# Substitutions in a nanobody against a Eubacteriales helix-turn-helix protein

The target was a DNA-binding helix-turn-helix protein from Eubacteriales, possibly a single domain of a longer chain. The binder was a 114-residue nanobody (VHH).

Target sequence: MTPKTFGKQLLEIRTTLGLSQTEVAEAAEVSQSYVCQLEQDKFVPSITVVLRLAKALRVPVERLLPTEPELKKRRCAS

Starting nanobody: QVQLVESGGGLVQAEGSLRLSCLVSGDIDDYVFIGWYRQAPGKQREFVARIFGNGRISYADSVRGRFTISKDNSKKTLYLQMGSLQPEDTAVYYCRLTLSKSYWGQGTQVTVSS

Predicted starting complex, target first:
Amino acid sequence: MTPKTFGKQLLEIRTTLGLSQTEVAEAAEVSQSYVCQLEQDKFVPSITVVLRLAKALRVPVERLLPTEPELKKRRCAS
Amino acid sequence: QVQLVESGGGLVQAEGSLRLSCLVSGDIDDYVFIGWYRQAPGKQREFVARIFGNGRISYADSVRGRFTISKDNSKKTLYLQMGSLQPEDTAVYYCRLTLSKSYWGQGTQVTVSS
Repeated sequence: MTPKTFGKQLLEIRTTLGLSQTEVAEAAEVSQSYVCQLEQDKFVPSITVVLRLAKALRVPVERLLPTEPELKKRRCAS
Repeated sequence: QVQLVESGGGLVQAEGSLRLSCLVSGDIDDYVFIGWYRQAPGKQREFVARIFGNGRISYADSVRGRFTISKDNSKKTLYLQMGSLQPEDTAVYYCRLTLSKSYWGQGTQVTVSS
């Protein structure tokens, strides 16, 4: 349907699970600011980070893979 | 599909103890986490304790050392052992399980009097 970046996929999964960014961060053993940056598409995470997120969130890794490449964006509020 | 039922709340004096139970009607073995949250009057719901799918346990700083989370898979029950209770622990306590979505129980009232 609509192409999505890694950040958009992560946001969709997190909101579907009803999780805050802090809760995702704790489950995947990363910082909340790191999750925020990923959801803002500030960088492309390593495959290791993608696998860790998928395992922690109990979703197939395919759910986290982007459907299109995108330039990084910066939209994390502090 | 998944139902969570809390019990064990009540009125207790300061420095007292309570054990909360949460009976889960579905599987209790596959989840992002399962845990306890609480909401005091006029406050937002806050995290208390959780068990992750890999068995790791996390506590809020305000309860660390006083509360113990555990579960019994054979009874499909999550527990929260609360010790050294203080009036600021007064809240409705909720059980939460996150699987394909978050499931919440109805809550059980805990009231700590001085």

Residues are numbered sequentially along each chain, without an antibody numbering scheme. The site on the target spanned helices and adjoining loops. It included a largely nonpolar patch (Leu17, Gly18, Leu19, Ala27, Leu57), an acidic stretch (Glu23, Glu26, Glu29) and the basic Arg58.

All structures and binding effects here were computed from models, and none was measured. Each round modified the best design so far, called the parent.

## Round 1: p.Tyr31Ala

Swapping in p.Tyr31Ala left the nanobody a stronger predicted binder. In CDR1, Tyr31 had formed a backbone hydrogen bond to target Arg58, whereas Ala31 only grazed that residue. The neighbouring binder Asp30 also lost its salt bridge to Arg58. These losses did not explain the gain, though the aromatic ring was apparently dispensable. The variant became the parent.

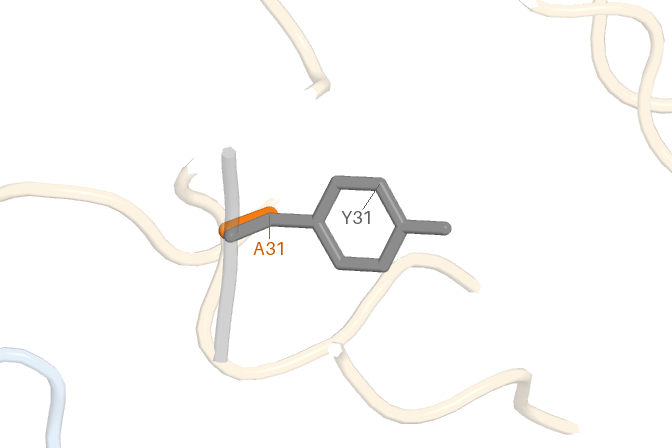
Close-up of p.Tyr31Ala, with the old side chain gray and the new one orange; target residues, blue in these close-ups, were too distant to be drawn here. Throughout, dashed lines are the polar contacts of just the one model drawn; the text follows the consensus of the predictions, so the two can differ.

## Round 2: p.Phe52Tyr + p.Ser58Lys

Carrying p.Phe52Tyr + p.Ser58Lys, the binder was impaired in predicted binding relative to the parent. In CDR2, Tyr52 kept the phenylalanine's packing against target Glu26 and Ala27 and added a hydrogen bond to Glu26. Binder Ser58 had brushed Glu26, but Lys58 found no stable partner. A long, flexible side chain left unpaired may have offset the new bond, although the two effects were not separated. The parent was kept.

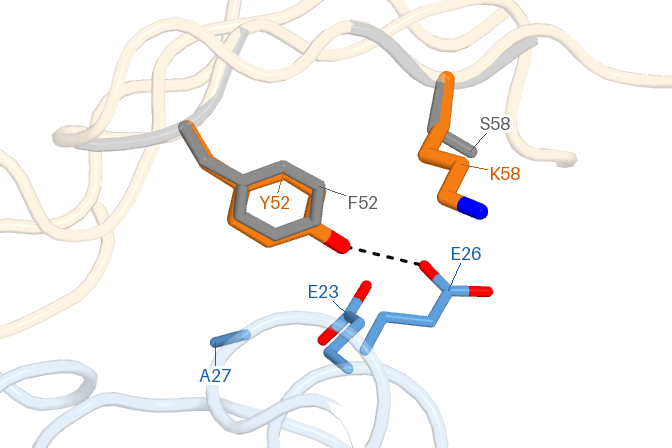
Close-up of p.Phe52Tyr + p.Ser58Lys with target Glu23, Glu26 and Ala27.

## Round 3: p.Ser100Tyr + p.Lys101Gln

The short version for p.Ser100Tyr + p.Lys101Gln: likely no change in modelled binding. Both CDR3 positions made only marginal contact with target Thr16 and Leu17, before and after. Adding a ring and removing a charge probably mattered little because both lay at the rim of the interface. Neither substitution was retained.

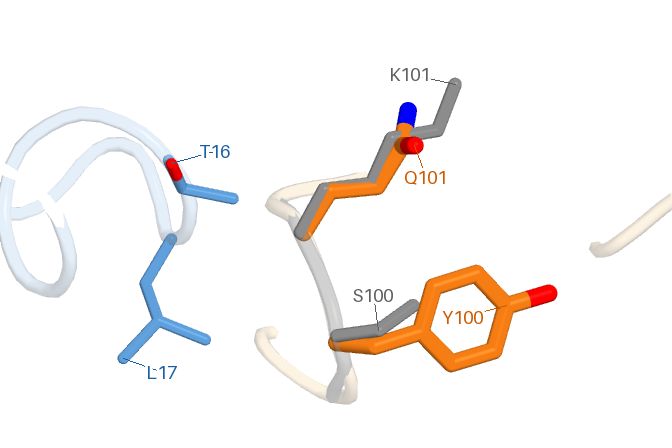
Close-up of p.Ser100Tyr + p.Lys101Gln with target Thr16 and Leu17.

## Round 4: p.Phe33Leu + p.Arg56Gly + p.Arg96Ser + p.Ser102Gly

When it came to p.Phe33Leu + p.Arg56Gly + p.Arg96Ser + p.Ser102Gly, predicted binding got far worse, and the complex could not be modelled reliably.

In the parent, Phe33 had rested against target Leu19 and Glu23. Binder Arg56 had bonded to the Glu26 backbone and lain against Glu29, while Arg96 had bonded to the Gly18 backbone and formed a salt bridge with Glu23. Binder Ser102 had hydrogen-bonded to the backbone of target Leu17. Removing two arginines facing an acidic surface was a plausible cause, but no substitution could be singled out. The parent stood.

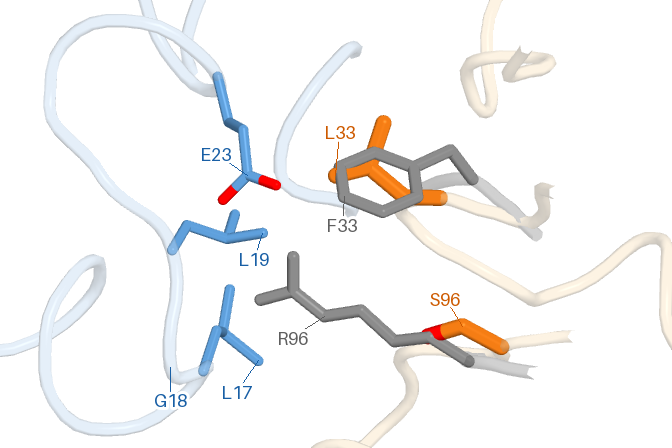
Close-up of p.Phe33Leu + p.Arg96Ser with target Leu17, Gly18, Leu19 and Glu23.

## Round 5: p.Phe33Leu + p.Phe52Tyr + p.Ser58Lys + p.Thr98Val

Swapping in p.Phe33Leu + p.Phe52Tyr + p.Ser58Lys + p.Thr98Val gave a stronger binder in the prediction. Leu33 kept the contacts with target Leu19 and Glu23. In CDR3, Val98 sat against target Leu17 and Leu19 as threonine had, but with a methyl in place of the hydroxyl, a natural match for leucines. Tyr52 hydrogen-bonded to Glu26 and extended its packing to Glu23, and binder Lys58 now lay against Glu26.

Elsewhere in the binder, Arg50 gained packing with target Glu23 and Asn54 gained a hydrogen bond to Glu29, while Gly53 lost its backbone bond to target Arg58. Since the Tyr52 and Lys58 pair had fared worse in round 2, Leu33, Val98 or both presumably made the difference, perhaps by letting CDR2 settle differently. All four were carried forward.

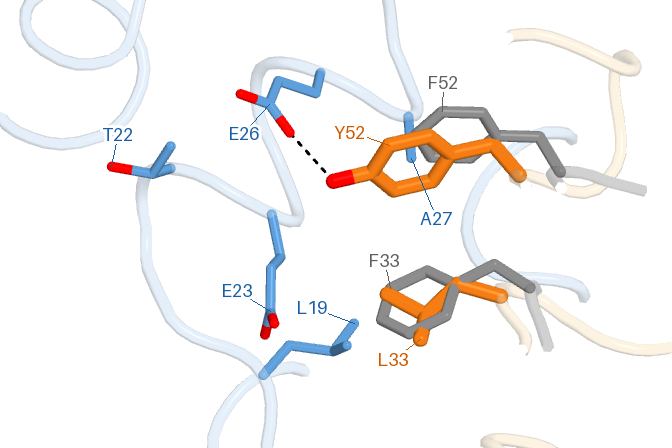
Close-up of p.Phe33Leu + p.Phe52Tyr with target Leu19, Glu23, Glu26 and Ala27.

## Round 6: p.Val32Tyr + p.Leu99Tyr

Carrying p.Val32Tyr + p.Leu99Tyr, the binder was severely impaired in predicted binding, with no dependable placement on the target. Val32 in CDR1 had nestled against target Leu57 and Arg58, while Leu99 in CDR3 had only skimmed Leu17. A tyrosine may have been too large for the space at position 32, though a contribution from Tyr99 could not be excluded. Both were discarded.

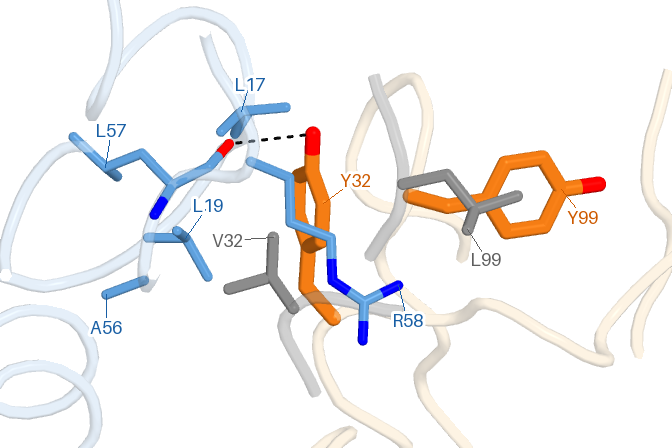
Close-up of p.Val32Tyr + p.Leu99Tyr with target Leu17, Leu19, Leu57 and Arg58.

## Round 7: p.Tyr52Phe + p.Ser102Ala

The short version for p.Tyr52Phe + p.Ser102Ala: likely worse binding in the model. Each substitution removed a hydroxyl. Phe52 still touched target Glu26 and Ala27 but lost the hydrogen bond to Glu26 and the packing with Glu23. Ala102 kept the main-chain bond with target Leu17 but lost the side-chain one.

Binder Gly53 regained its bond to target Arg58 and Arg56 formed a salt bridge with Glu29, while Asn54 let go of Glu29. The missing hydroxyls were a reasonable explanation for the decline, with the share of each unknown. The parent was unchanged.

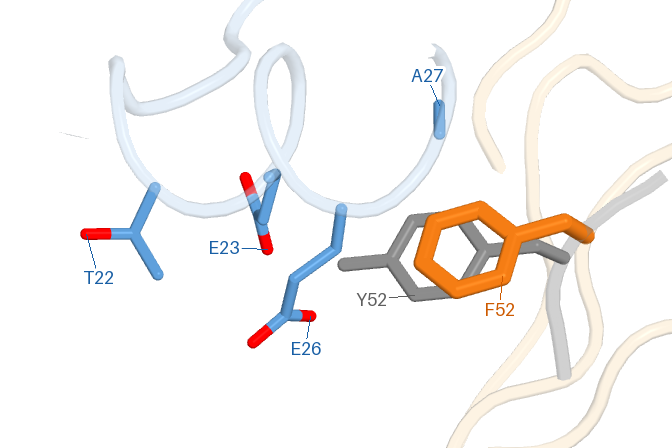
Close-up of p.Tyr52Phe with target Thr22, Glu23, Glu26 and Ala27.

## Round 8: p.Ser102Thr

As for p.Ser102Thr, predicted binding stayed about where it was. Threonine preserved both the main-chain and the side-chain hydrogen bonding to the backbone of target Leu17. The hydroxyl evidently still reached its partner, and the extra methyl brought no clear benefit. Ser102 remained in the parent.

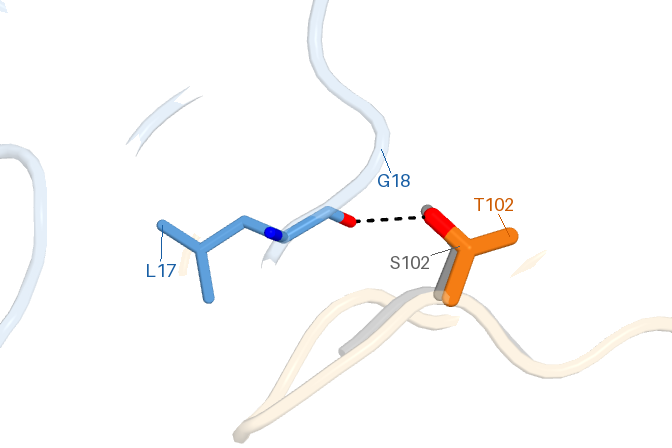
Close-up of p.Ser102Thr with target Leu17 and Gly18.

## Round 9: p.Arg50Pro + p.Tyr52Phe

Swapping in p.Arg50Pro + p.Tyr52Phe left a roughly equal predicted binder. Arg50 in CDR2 had formed salt bridges with target Glu23 and Glu26, and Pro50 made no lasting contact. Phe52 kept the ring packing without the hydrogen bond, and binder Leu33 lost contact with target Leu19.

However, binder Arg56 and Lys58 each formed a new salt bridge with Glu26. These nearby positive charges appeared to compensate, suggesting that neither Arg50 nor the Tyr52 hydroxyl was indispensable. The variant was not adopted.

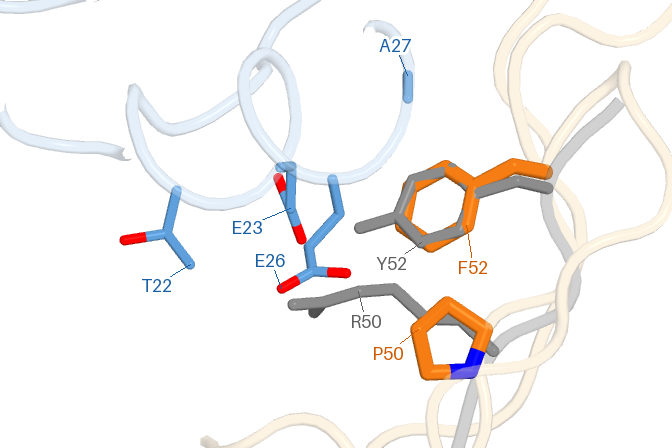
Close-up of p.Arg50Pro + p.Tyr52Phe with target Glu23, Glu26 and Ala27.

## Round 10: p.Asp30Ile + p.Tyr52Phe + p.Arg56Lys + p.Arg96Asn

Carrying p.Asp30Ile + p.Tyr52Phe + p.Arg56Lys + p.Arg96Asn, the binder fell far behind the parent in predicted binding and yielded no trustworthy complex. Asp30 had been only loosely near target Arg58, and Phe52 had been tolerated in round 9, so suspicion fell on the arginines.

Lysine at 56 kept the charge but lacked the guanidinium group, which may have been needed beside target Glu26 and Glu29. Asparagine at 96 was short and neutral, ill suited to reaching both Gly18 and Glu23. This echoed round 4, again without isolating either position. The parent was retained.

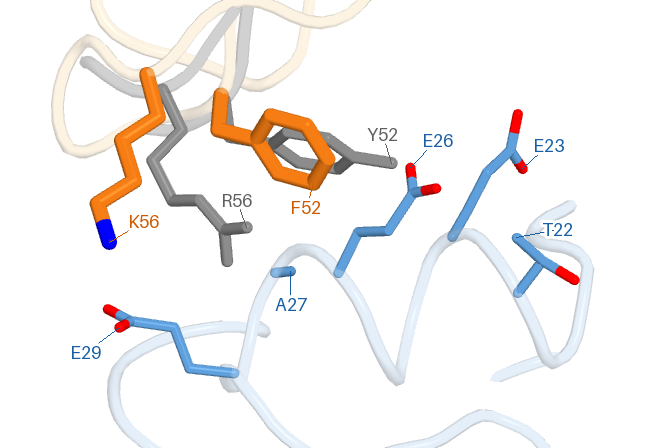
Close-up of p.Tyr52Phe + p.Arg56Lys, laid onto the parent's pose, with target Glu23, Glu26, Ala27 and Glu29.

## Round 11: p.Asp30Gln + p.Val32Tyr + p.Arg50Leu + p.Val98Phe

The short version for p.Asp30Gln + p.Val32Tyr + p.Arg50Leu + p.Val98Phe: likely much worse binding, with no reliable model of the complex. Aromatic rings replaced the valines that had fitted against target Leu57 and Arg58 (Val32) and Leu17 and Leu19 (Val98). Leu50 removed the charge facing Glu23 and Glu26, and Gln30 altered a peripheral position. Crowding at the nonpolar patch seemed the likeliest cause, particularly as Tyr32 had also featured in round 6. None was kept.

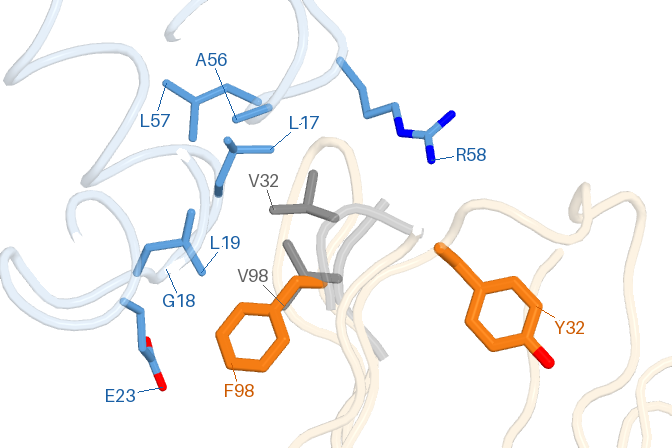
Close-up of p.Val32Tyr + p.Val98Phe, laid onto the parent's pose, with target Leu17, Leu19, Leu57 and Arg58.

## Round 12: p.Asp30Arg + p.Asn54Tyr

With p.Asp30Arg + p.Asn54Tyr, computed binding stayed near the parent's level. Despite the charge reversal, position 30 remained in faint contact with target Arg58. In CDR2, Tyr54 gave up the asparagine's hydrogen bond to target Glu29. It instead lay against target Lys55 and Arg58, bonding to the backbone of the former and also to the latter. The exchange may have been roughly even, and the parent stayed.

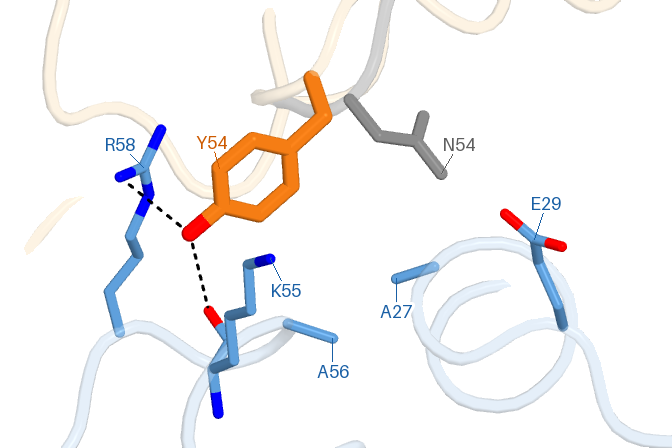
Close-up of p.Asn54Tyr with target Glu29, Lys55 and Arg58.

## Round 13: p.Val32Asp + p.Arg56Tyr

Swapping in p.Val32Asp + p.Arg56Tyr left a far weaker predicted binder, whose position on the target was uncertain. Asp32 put a charge where valine had met target Leu57, a probable penalty even with target Arg58 nearby. Tyr56 replaced the arginine that had bonded to the Glu26 backbone and lain along Glu29. Either change could have been responsible, and both were dropped.

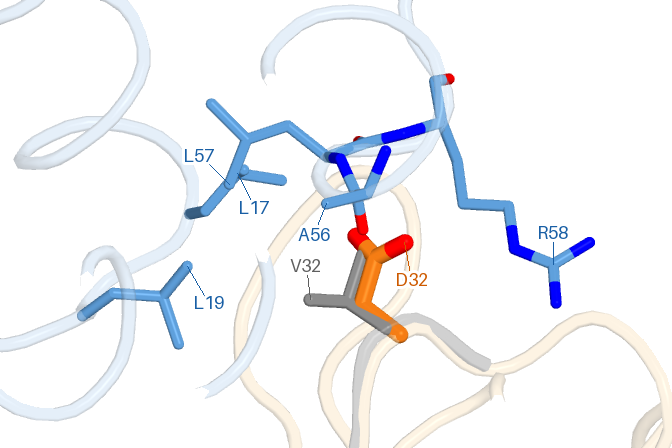
Close-up of p.Val32Asp, laid onto the parent's pose, with target Leu19, Leu57 and Arg58.

## Round 14: p.Ser100Gly + p.Ser102Thr

Carrying p.Ser100Gly + p.Ser102Thr, the binder was improved in predicted binding. Local contacts hardly changed: Gly100 still only skirted target Thr16 and Leu17, and Thr102 kept the bonds to Leu17. The gains were in CDR1, where Asp30 formed a backbone hydrogen bond to target Arg58 and Val32 also reached Leu19.

Thr102 alone had been neutral in round 8, which pointed to Gly100, by itself or together with the threonine. Glycine permits backbone angles that other residues disfavour and may have eased the CDR3 turn, letting the binder seat more closely. This variant became the parent.

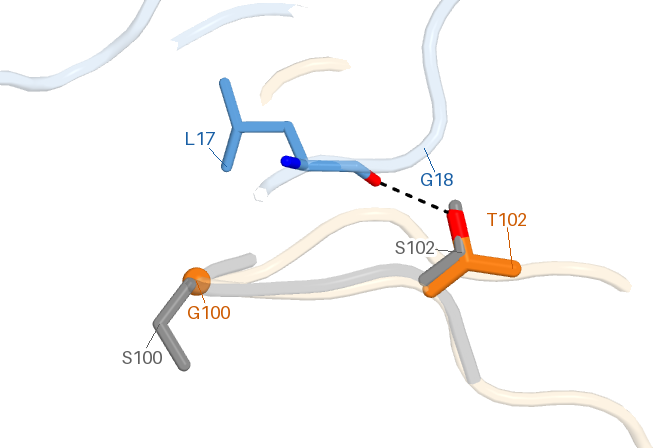
Close-up of p.Ser100Gly + p.Ser102Thr with target Leu17 and Gly18.

## Round 15: p.Tyr52Asn

The short version for p.Tyr52Asn: likely worse binding, by prediction. Tyrosine had covered target Glu23, Glu26 and Ala27 and hydrogen-bonded to Glu26, whereas asparagine scarcely reached Glu26 and Ala27. Binder Arg56 also lost its bond to the Glu26 backbone, and a new salt bridge from binder Lys58 to Glu26 did not make up the deficit. Given that phenylalanine had been tolerated in round 9, the ring probably mattered more than a polar group. Tyr52 was kept.

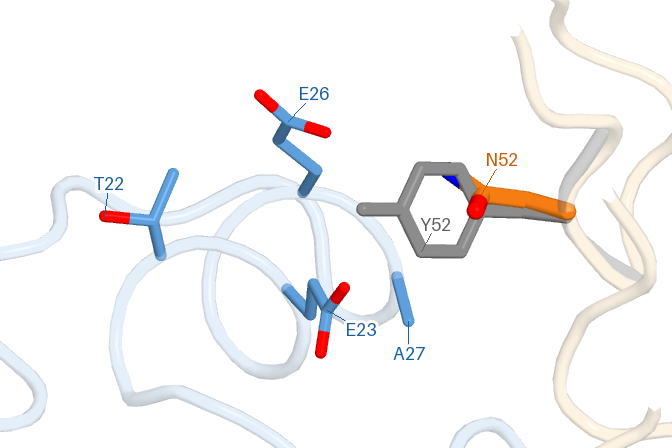
Close-up of p.Tyr52Asn with target Glu23, Glu26 and Ala27.

## Round 16: p.Asp29Ser

When it came to p.Asp29Ser, predicted binding stayed essentially where it was. This CDR1 position had only slight contact with target Arg58 in either form, so its negative charge probably contributed little. The substitution was not retained.

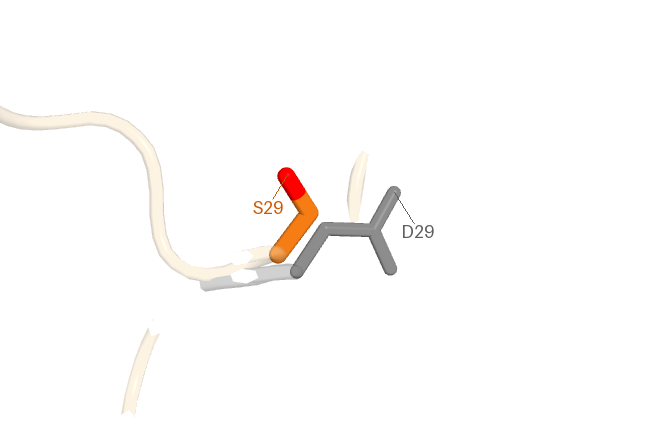
Close-up of p.Asp29Ser, with no target residue near enough to be drawn.

## The resulting design

The best design overall came from round 14 and carried p.Tyr31Ala + p.Phe33Leu + p.Phe52Tyr + p.Ser58Lys + p.Thr98Val + p.Ser100Gly + p.Ser102Thr. It was predicted to bind far better than the starting nanobody, and its interface was modelled with confidence.

Final nanobody: QVQLVESGGGLVQAEGSLRLSCLVSGDIDDAVLIGWYRQAPGKQREFVARIYGNGRIKYADSVRGRFTISKDNSKKTLYLQMGSLQPEDTAVYYCRLVLGKTYWGQGTQVTVSS

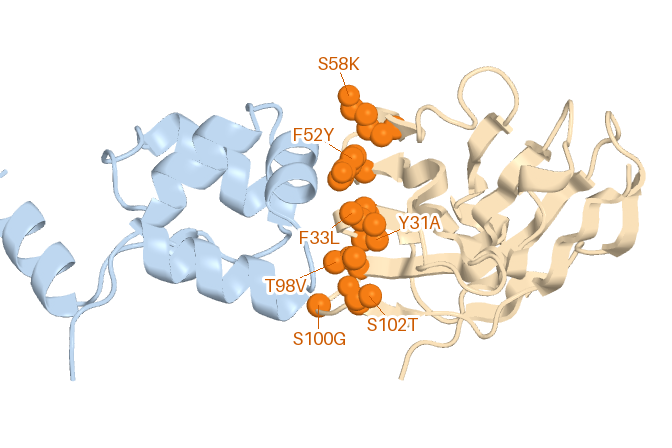
The whole final complex, with the target pale blue, the binder pale orange and the side chains that differ from the start as orange spheres.

## What the target wanted from a binder

Against target Leu17, Leu19 and Leu57, the predictions favoured compact nonpolar side chains: binder Val32, Leu33 and Val98. Along the target's acidic stretch, they favoured an aromatic ring at binder position 52, surrounded by positive charges and hydrogen-bond donors. Binder Arg96, Arg50 and framework Tyr37 engaged Glu23. Arg50, Tyr52, Arg56 and Lys58 met Glu26, and Asn54 met Glu29. Of these, Arg50 and Asn54 could be replaced when other contacts formed.

In CDR3, the models favoured serine or threonine at 102 to bond with the target Leu17 backbone, and glycine at 100 alongside Thr102. Binder positions 29, 30 and 101 appeared permissive, and alanine was preferred to tyrosine at 31.

The predictions argued against shrinking the ring at 52 to a small polar residue. They also argued against bulk or charge at 32, an aromatic ring at 98, and replacing Arg56 or Arg96. Every variant with one of these latter changes fared far worse, although each carried several substitutions, so the individual costs remained inferences.